The target is an EthD family reductase from Actinomycetes: MSYRVIVGYRQPSDPAAFDEYFRTTHVPITSRMPGIVRMSAGRTESFDGSTPEFYEVAQILFESKDSAVAAVGSPEGQAAAADIGNFADGGFVILFSPEEVSFP

The starting minibinder is: MPRVELLSIRPKGSGRNNLFATFRVVEGDDVVRWNSNFVRKDGRAFALPFNLDPNSIRSISRRVDLSDEEFEAIRASPAAAEEFLRRYLAAQ

Folding the sequences together gives this model.
Amino acid sequence: MSYRVIVGYRQPSDPAAFDEYFRTTHVPITSRMPGIVRMSAGRTESFDGSTPEFYEVAQILFESKDSAVAAVGSPEGQAAAADIGNFADGGFVILFSPEEVSFP
Amino acid sequence: MPRVELLSIRPKGSGRNNLFATFRVVEGDDVVRWNSNFVRKDGRAFALPFNLDPNSIRSISRRVDLSDEEFEAIRASPAAAEEFLRRYLAAQ
């Protein structure tokens, strides 16, 4: 069963600096983790224009829970975890989620 | 009260203002790895503690503001880093 690691980043003190660092430095570091099937990320919105609880959400898809665990524990995964302090000063949540339902 | 042992703490990059720490946390029979970034940037110091254990329900990282004195104590002393995480876990 496919497995997701989901990161929700809370509001940073400097959103422009977050956006630049995340895209140009953090994503390349994260991309080196073994076993990634797909990674996607984007800023969030509220339909009423209010500030959302999370500023940015990233999702990393793996073939299995074992693959996700191996990636997170790898040197590359540890390097990605260590890099978070360089840009994510608002804090974050990490969710570990099997893909129990999917379509198309 | 969980037992907390600092396994490593190292600078990230060339400066002394971004540290990455790894801890072993023991609660009863459970042994869980925790991490934290400790950051000083733009006149602010803070910590970003988290764990990457999918079997743990404590995967939320809340930013913890630090004084400069607290940041320096954590950088200089394993005991201060361990006490920081112990207090963080107790406040969860």

All structures and binding changes here are computed predictions, not measurements.

What happens if the binder takes Phe20 to Tyr in its second strand and Ile57 to Gly in a loop? The mutant is a better predicted binder and becomes the incumbent. Tyr20 keeps the ring against the target's helical Ala81 and Ala82 and adds a hydrogen bond to Gln78. Ile57 had no lasting contact, whereas Gly57 forms a backbone hydrogen bond with the target's Phe96, perhaps through added flexibility. Either substitution could be responsible.

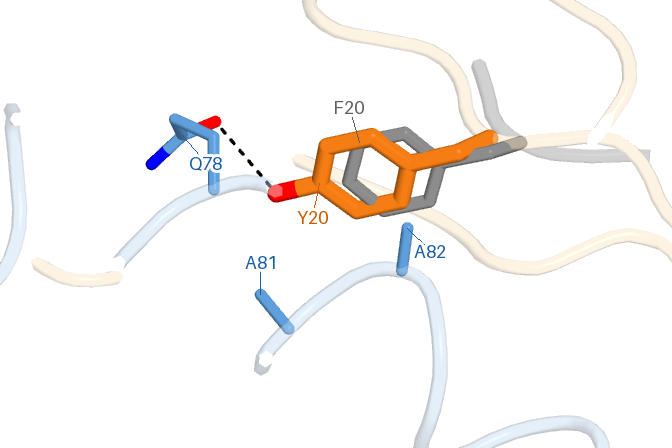
Phe20 to Tyr near Gln78, Ala81 and Ala82, with the old side chain gray, the new one orange and target residues blue. In every panel, a dashed line is a polar contact in that particular model; the discussion ignores those that don't recur across predictions.

How do Leu48 to Phe and Arg58 to Ile, in the fourth and fifth strands, fare? They bring a large predicted loss. Leu48 lay against the target's Phe92 and Arg58 against its Leu95. Greasier replacements might seem to suit such partners, but the mutant cannot be placed reliably, leaving the cause open.

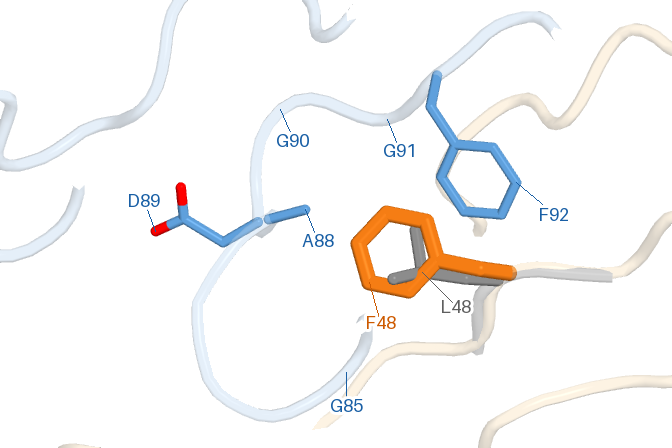
Leu48 to Phe beside the target's Asp89, Gly91 and Phe92.

What about Gly57 to Pro with its neighbor Arg58 to Ala? Predicted binding is essentially unchanged, and the incumbent stays. Proline, lacking an amide hydrogen, gives up the backbone bond to the target's Phe96, and Ala58 only grazes Ile94 and Leu95. Those contacts may be dispensable, unless the substitutions offset each other.

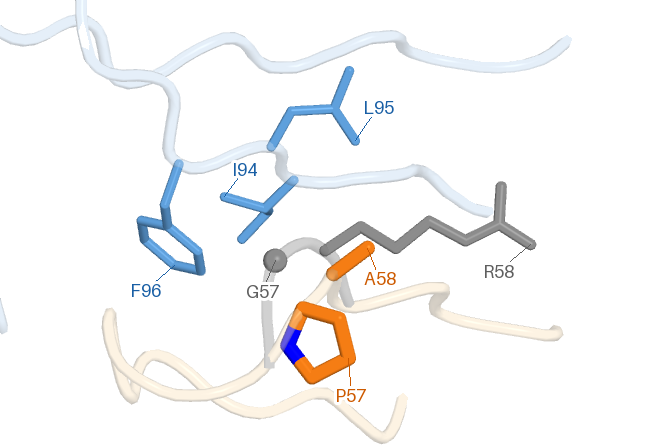
Gly57 to Pro and Arg58 to Ala along the target's Ile94, Leu95 and Phe96.

Where do Phe50 to Gln, in the fourth strand, and Asp53 to Glu, in the following loop, lead? To a much poorer predicted binder. Phe50 covered the target's Ala81, Phe92 and Ile94, while Gln50 retains only Phe92. Glu53, like the aspartate, just brushes Phe96, so a polar amide on a hydrophobic patch is the likelier culprit.

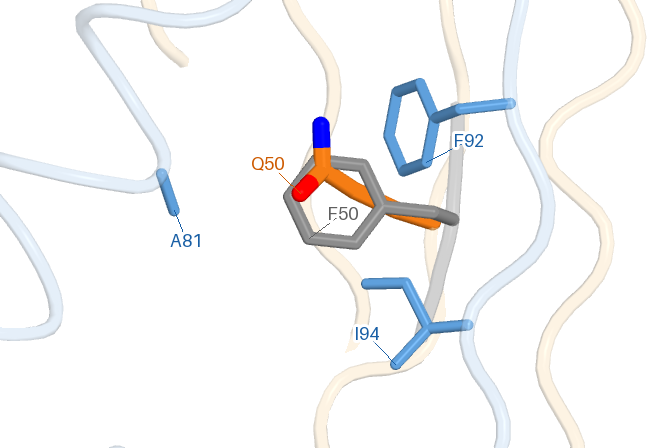
Phe50 to Gln among the target's Ala81, Phe92 and Ile94.

Suppose the fifth strand takes Arg58 to Phe and Ser59 to Pro? The result is a predicted loss. Phe58 abandons the arginine's contact with the target's Leu95. Pro59 keeps a backbone bond to Ile94, but Gly57 loses its bond to Phe96. Since losing similar contacts was tolerated earlier, proline may be straining the strand pairing.

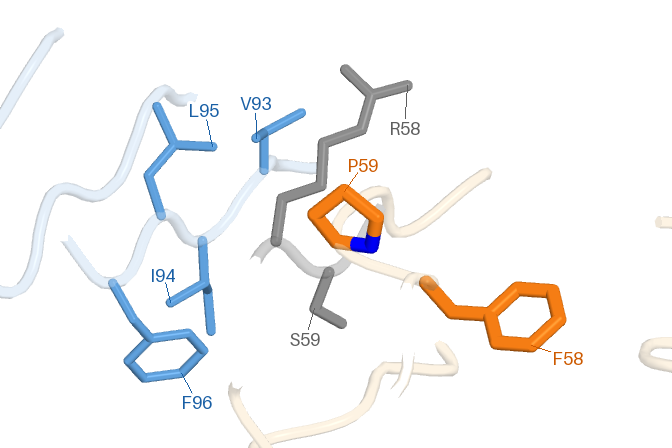
Arg58 to Phe and Ser59 to Pro opposite the target's Val93 through Phe96.

What follows from Tyr20 to Phe together with Asn51 to Ala in a loop? Predicted binding weakens. The ring still meets the target's Ala81 and Ala82, but without a hydroxyl it cannot bond to Gln78. Position 51 is marginal either way, yet the binder's Asn37 and Gly57 also lose hydrogen bonds, so the hydroxyl may be only part of the story.

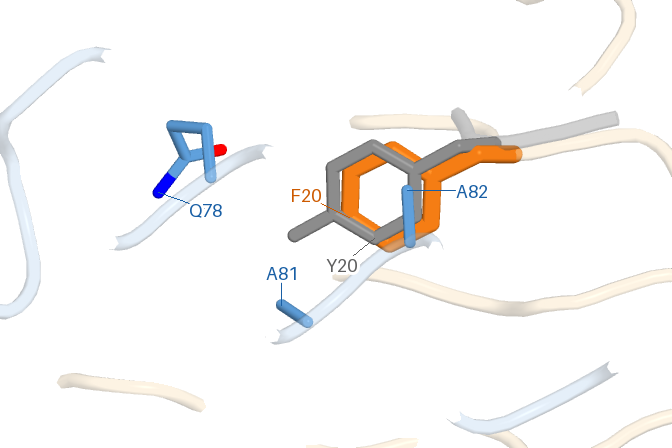
Tyr20 to Phe near the target's Gln78, Ala81 and Ala82.

And Asn18 to Arg in the second strand, with Ile60 to Asp in the fifth? This is a predicted gain, and both are carried forward. Arg18 preserves the hydrogen bond to the target's Asn86 and also lies against that residue. Asp60 touches Val93, as isoleucine did, and adds a salt bridge to the target's Arg10. Charge pairing plausibly helps, though its share is not isolated.

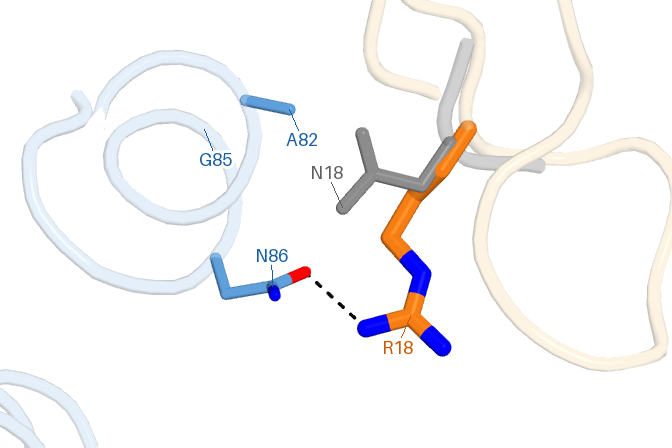
Asn18 to Arg beside the target's Ala82, Gly85 and Asn86.

What do Lys12 to Leu, in a loop, and Asn37 to Phe, in the third strand, do? They give a better predicted binder, the new incumbent. Position 12 shifts from the target's Ala82 to Gly85. Position 37 trades a hydrogen bond to the Ala81 backbone for broad coverage of Ala82, Ile84, Gly85 and Phe92, a largely nonpolar surface that should suit a ring. The binder's Lys41 also gains a hydrogen bond to Ser13 and a salt bridge to Asp89, while the Tyr20 bond to Gln78 and the Arg18 bond to Asn86 lapse.

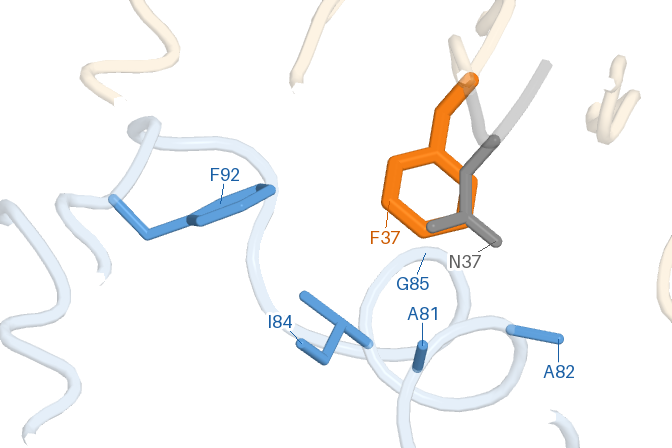
Asn37 to Phe among the target's Ala81, Ala82, Ile84, Gly85 and Phe92.

How does the binder respond to Gly13 to Ala in a loop and Arg75 to Leu in its first helix? Predicted binding falls sharply. Neither original residue held a lasting target contact, and the mutant has no dependable placement. Contacts cannot explain this, though the binder's own fold may be disturbed.

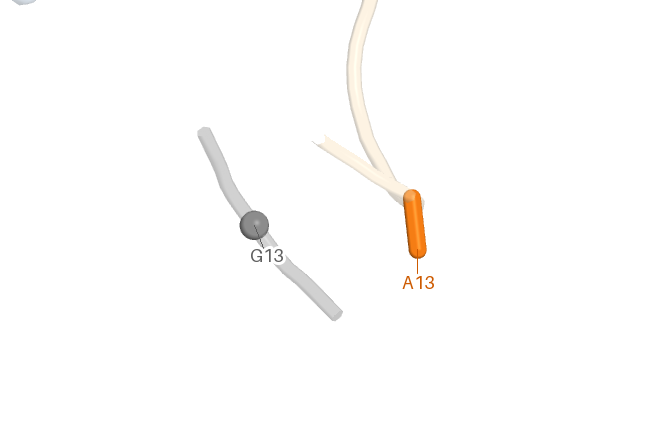
Gly13 to Ala, laid onto the earlier design's pose, with no target residue close enough to draw.

What if Leu48 to Phe is paired with Leu52 to Phe in the nearby loop? The predicted loss is large. Phe48 adds the target's Gly91 to its Asp89 contact, and Phe52 spreads from Val72 to Ala81, Ile94 and Phe96. However, the binder's Leu12, Lys41 and Phe46 all lose contacts, suggesting that extra bulk unseats other parts of the interface.

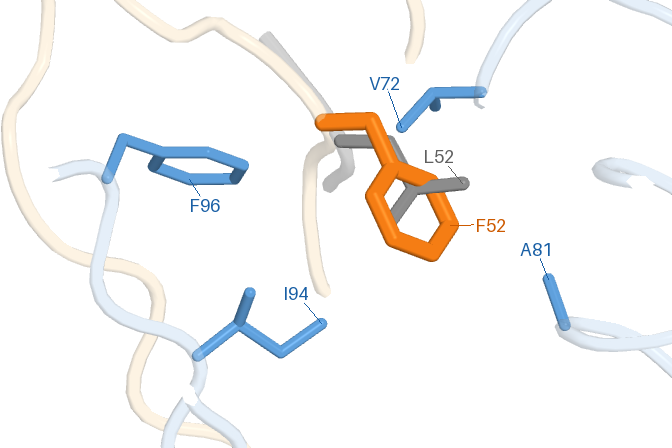
Leu52 to Phe among the target's Val72, Ala81, Ile94 and Phe96.

What comes of Ser59 to Asp in the fifth strand and Arg62 to Leu just beyond it? A far poorer predicted binder, with no trustworthy pose. Ser59 paired with the backbone of the target's Ile94, where a charged side chain may be unwelcome. Arg62 lay against the target's Arg10, and removing that like charge brings no net benefit here.

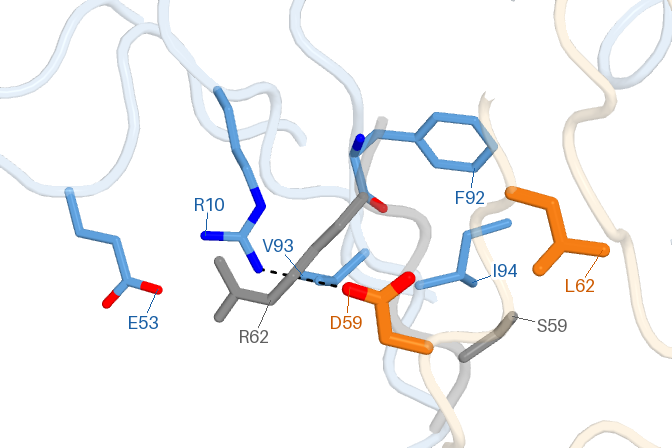
Ser59 to Asp and Arg62 to Leu near the target's Arg10, Val93 and Ile94.

Now what of Asn55 to Tyr, in a loop, with Asp60 to Phe? Predicted binding drops steeply, and the mutant's position is uncertain. Asn55 only skimmed the target's Lys65, but Asp60 supplied the salt bridge to Arg10. Phenylalanine cannot replace that charge, which may account for some of the loss.

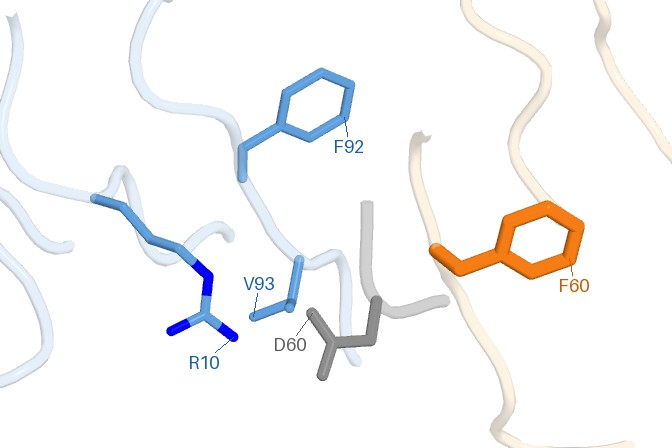
Asp60 to Phe near the target's Arg10, Phe92 and Val93.

What is the effect of Asp53 to Glu with Ser61 to Thr in the fifth strand? It is a large predicted loss, without a credible pose. Ser61 both touched the target's Phe92 and bonded to its backbone, so a branched side chain might crowd the pairing. Yet Glu53 has now featured in separate heavy losses and cannot be cleared, although Asp53 hardly reaches the target's Phe96.

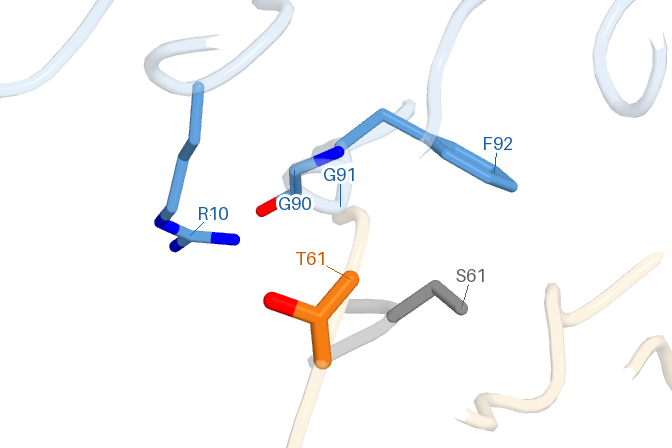
Ser61 to Thr, laid onto the earlier design's pose, near the target's Arg10, Gly91 and Phe92.

How does Tyr20 to Phe fare alongside Arg62 to Gln? The mutant is predicted to bind much more weakly. Phe20 lets go of the target's Ala82, Gln62 scarcely meets Arg10, and the binder's Leu12 and Lys41 lose Gly85 and Ser13. Tyr20 already lacked its Gln78 bond, so that bond cannot be the explanation.

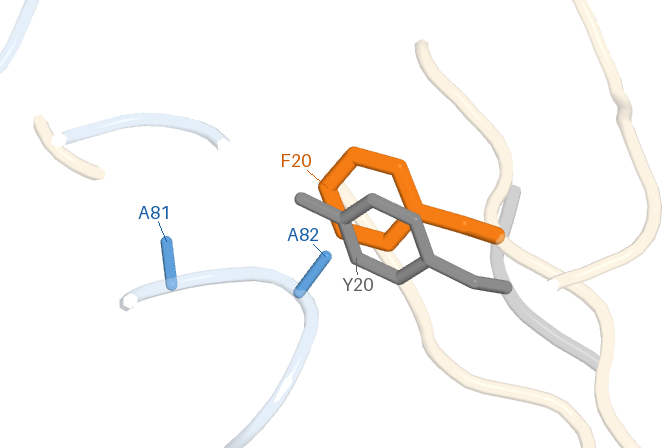
Tyr20 to Phe beside the target's Ala81 and Ala82.

What happens with Phe37 to Gln and Leu48 to Ile? They produce a heavy predicted loss. Gln37 hydrogen-bonds to the target's Gly85 backbone and touches Asp89, but vacates Ala82, Ile84 and Phe92. Ile48 keeps the leucine's Asp89 contact, pointing to lost aromatic coverage as the more probable cause.

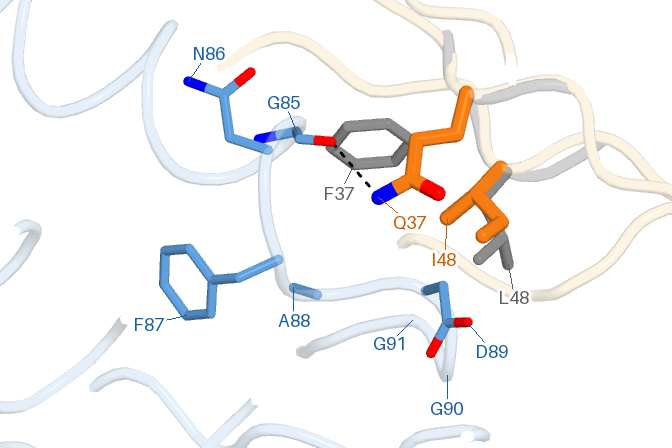
Phe37 to Gln and Leu48 to Ile near the target's Gly85 through Gly91, with the old binder laid onto the new pose.

And if Tyr20 to Lys comes with Phe46 to Gln in the fourth strand? The mutant is a much poorer predicted binder. Lys20 makes only glancing contact with the target's Ala82. Gln46 swaps the ring's contact with Asp89 for a hydrogen bond to its backbone, and the binder's Lys41 loses its salt bridge there. Flexible polar chains seem poor stand-ins for these rings.

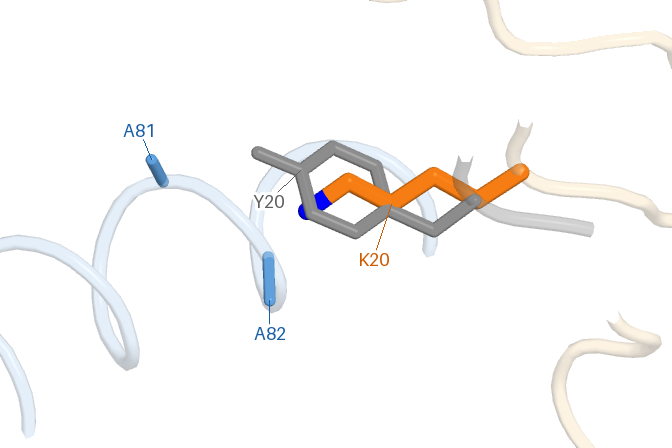
Tyr20 to Lys beside the target's Ala81 and Ala82.

What do Leu12 to Lys and Asp60 to Ile, both starting residues, do in this setting? They cause a large predicted loss, and no reliable pose emerges. Leucine's contact with the target's Gly85 and aspartate's salt bridge to Arg10 are both at stake. This fits their arrival in earlier gains, without showing which matters more.

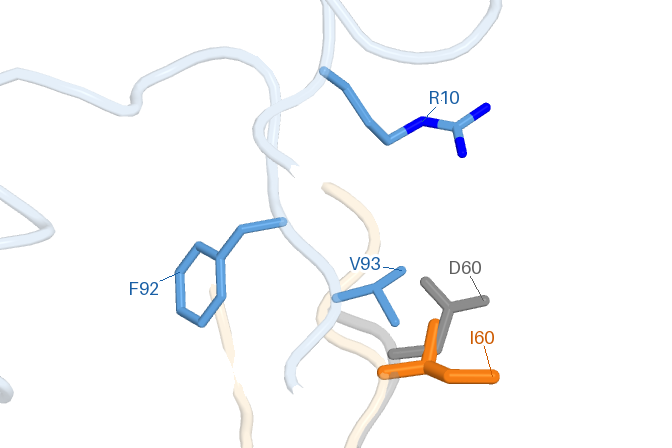
Asp60 to Ile near the target's Arg10, Phe92 and Val93.

What about Arg33 to Ala in the third strand, with Leu52 to Val? Predicted binding is far weaker. Position 33 has no lasting target contact either way. The shorter Val52 leaves the target's Val72 for Phe96, which the binder's Pro54 no longer touches. Leucine may have the right reach, though Arg33 could matter to the fold.

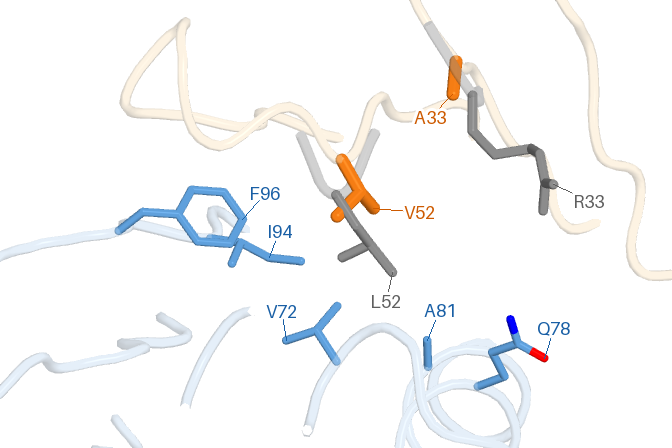
Arg33 to Ala and Leu52 to Val, with the target's Val72, Ile94 and Phe96.

The best design overall carries Lys12 to Leu, Asn18 to Arg, Phe20 to Tyr, Asn37 to Phe, Ile57 to Gly and Ile60 to Asp. It is a far better predicted binder than the start, with a confidently modelled interface.

Its sequence is: MPRVELLSIRPLGSGRNRLYATFRVVEGDDVVRWNSFFVRKDGRAFALPFNLDPNSGRSDSRRVDLSDEEFEAIRASPAAAEEFLRRYLAAQ

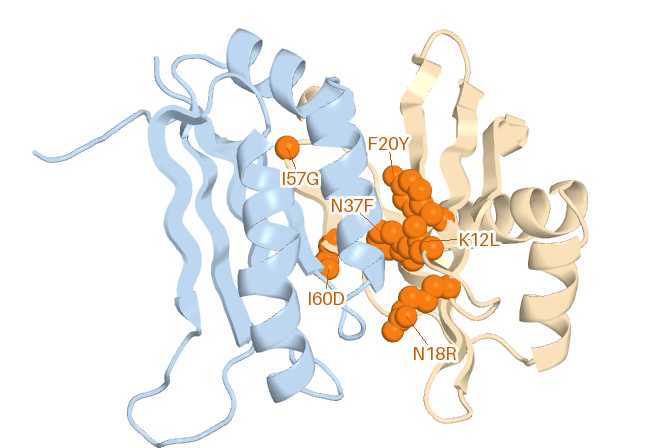
The final complex, with the target pale blue, the binder pale orange and side chains that differ from the start as orange spheres.

So what does this target want? The predictions favor backbone pairing of the binder's Gly57, Ser59 and Ser61 with the target's Phe96, Ile94 and Phe92, with small side chains at 59 and 61; the Gly57 bond looks the most dispensable. They favor the binder's aromatic Phe37 and Phe50 over the target's Phe92, Tyr20 and Leu12 against the helix at Ala82 and Gly85, and a medium-sized Leu52 at Val72. Around this core, Asp60 answers the target's Arg10, Arg18 bonds to the Gly85 backbone, and Lys41 pairs with Asp89, flanked by Phe46 and Leu48.

The predictions disfavor polar replacements for the rings, resizing Leu52, extra bulk at 48, proline or aspartate at 59, and loss of the charges at 60 and 62. Because substitutions always came in pairs, each single-position preference remains an inference.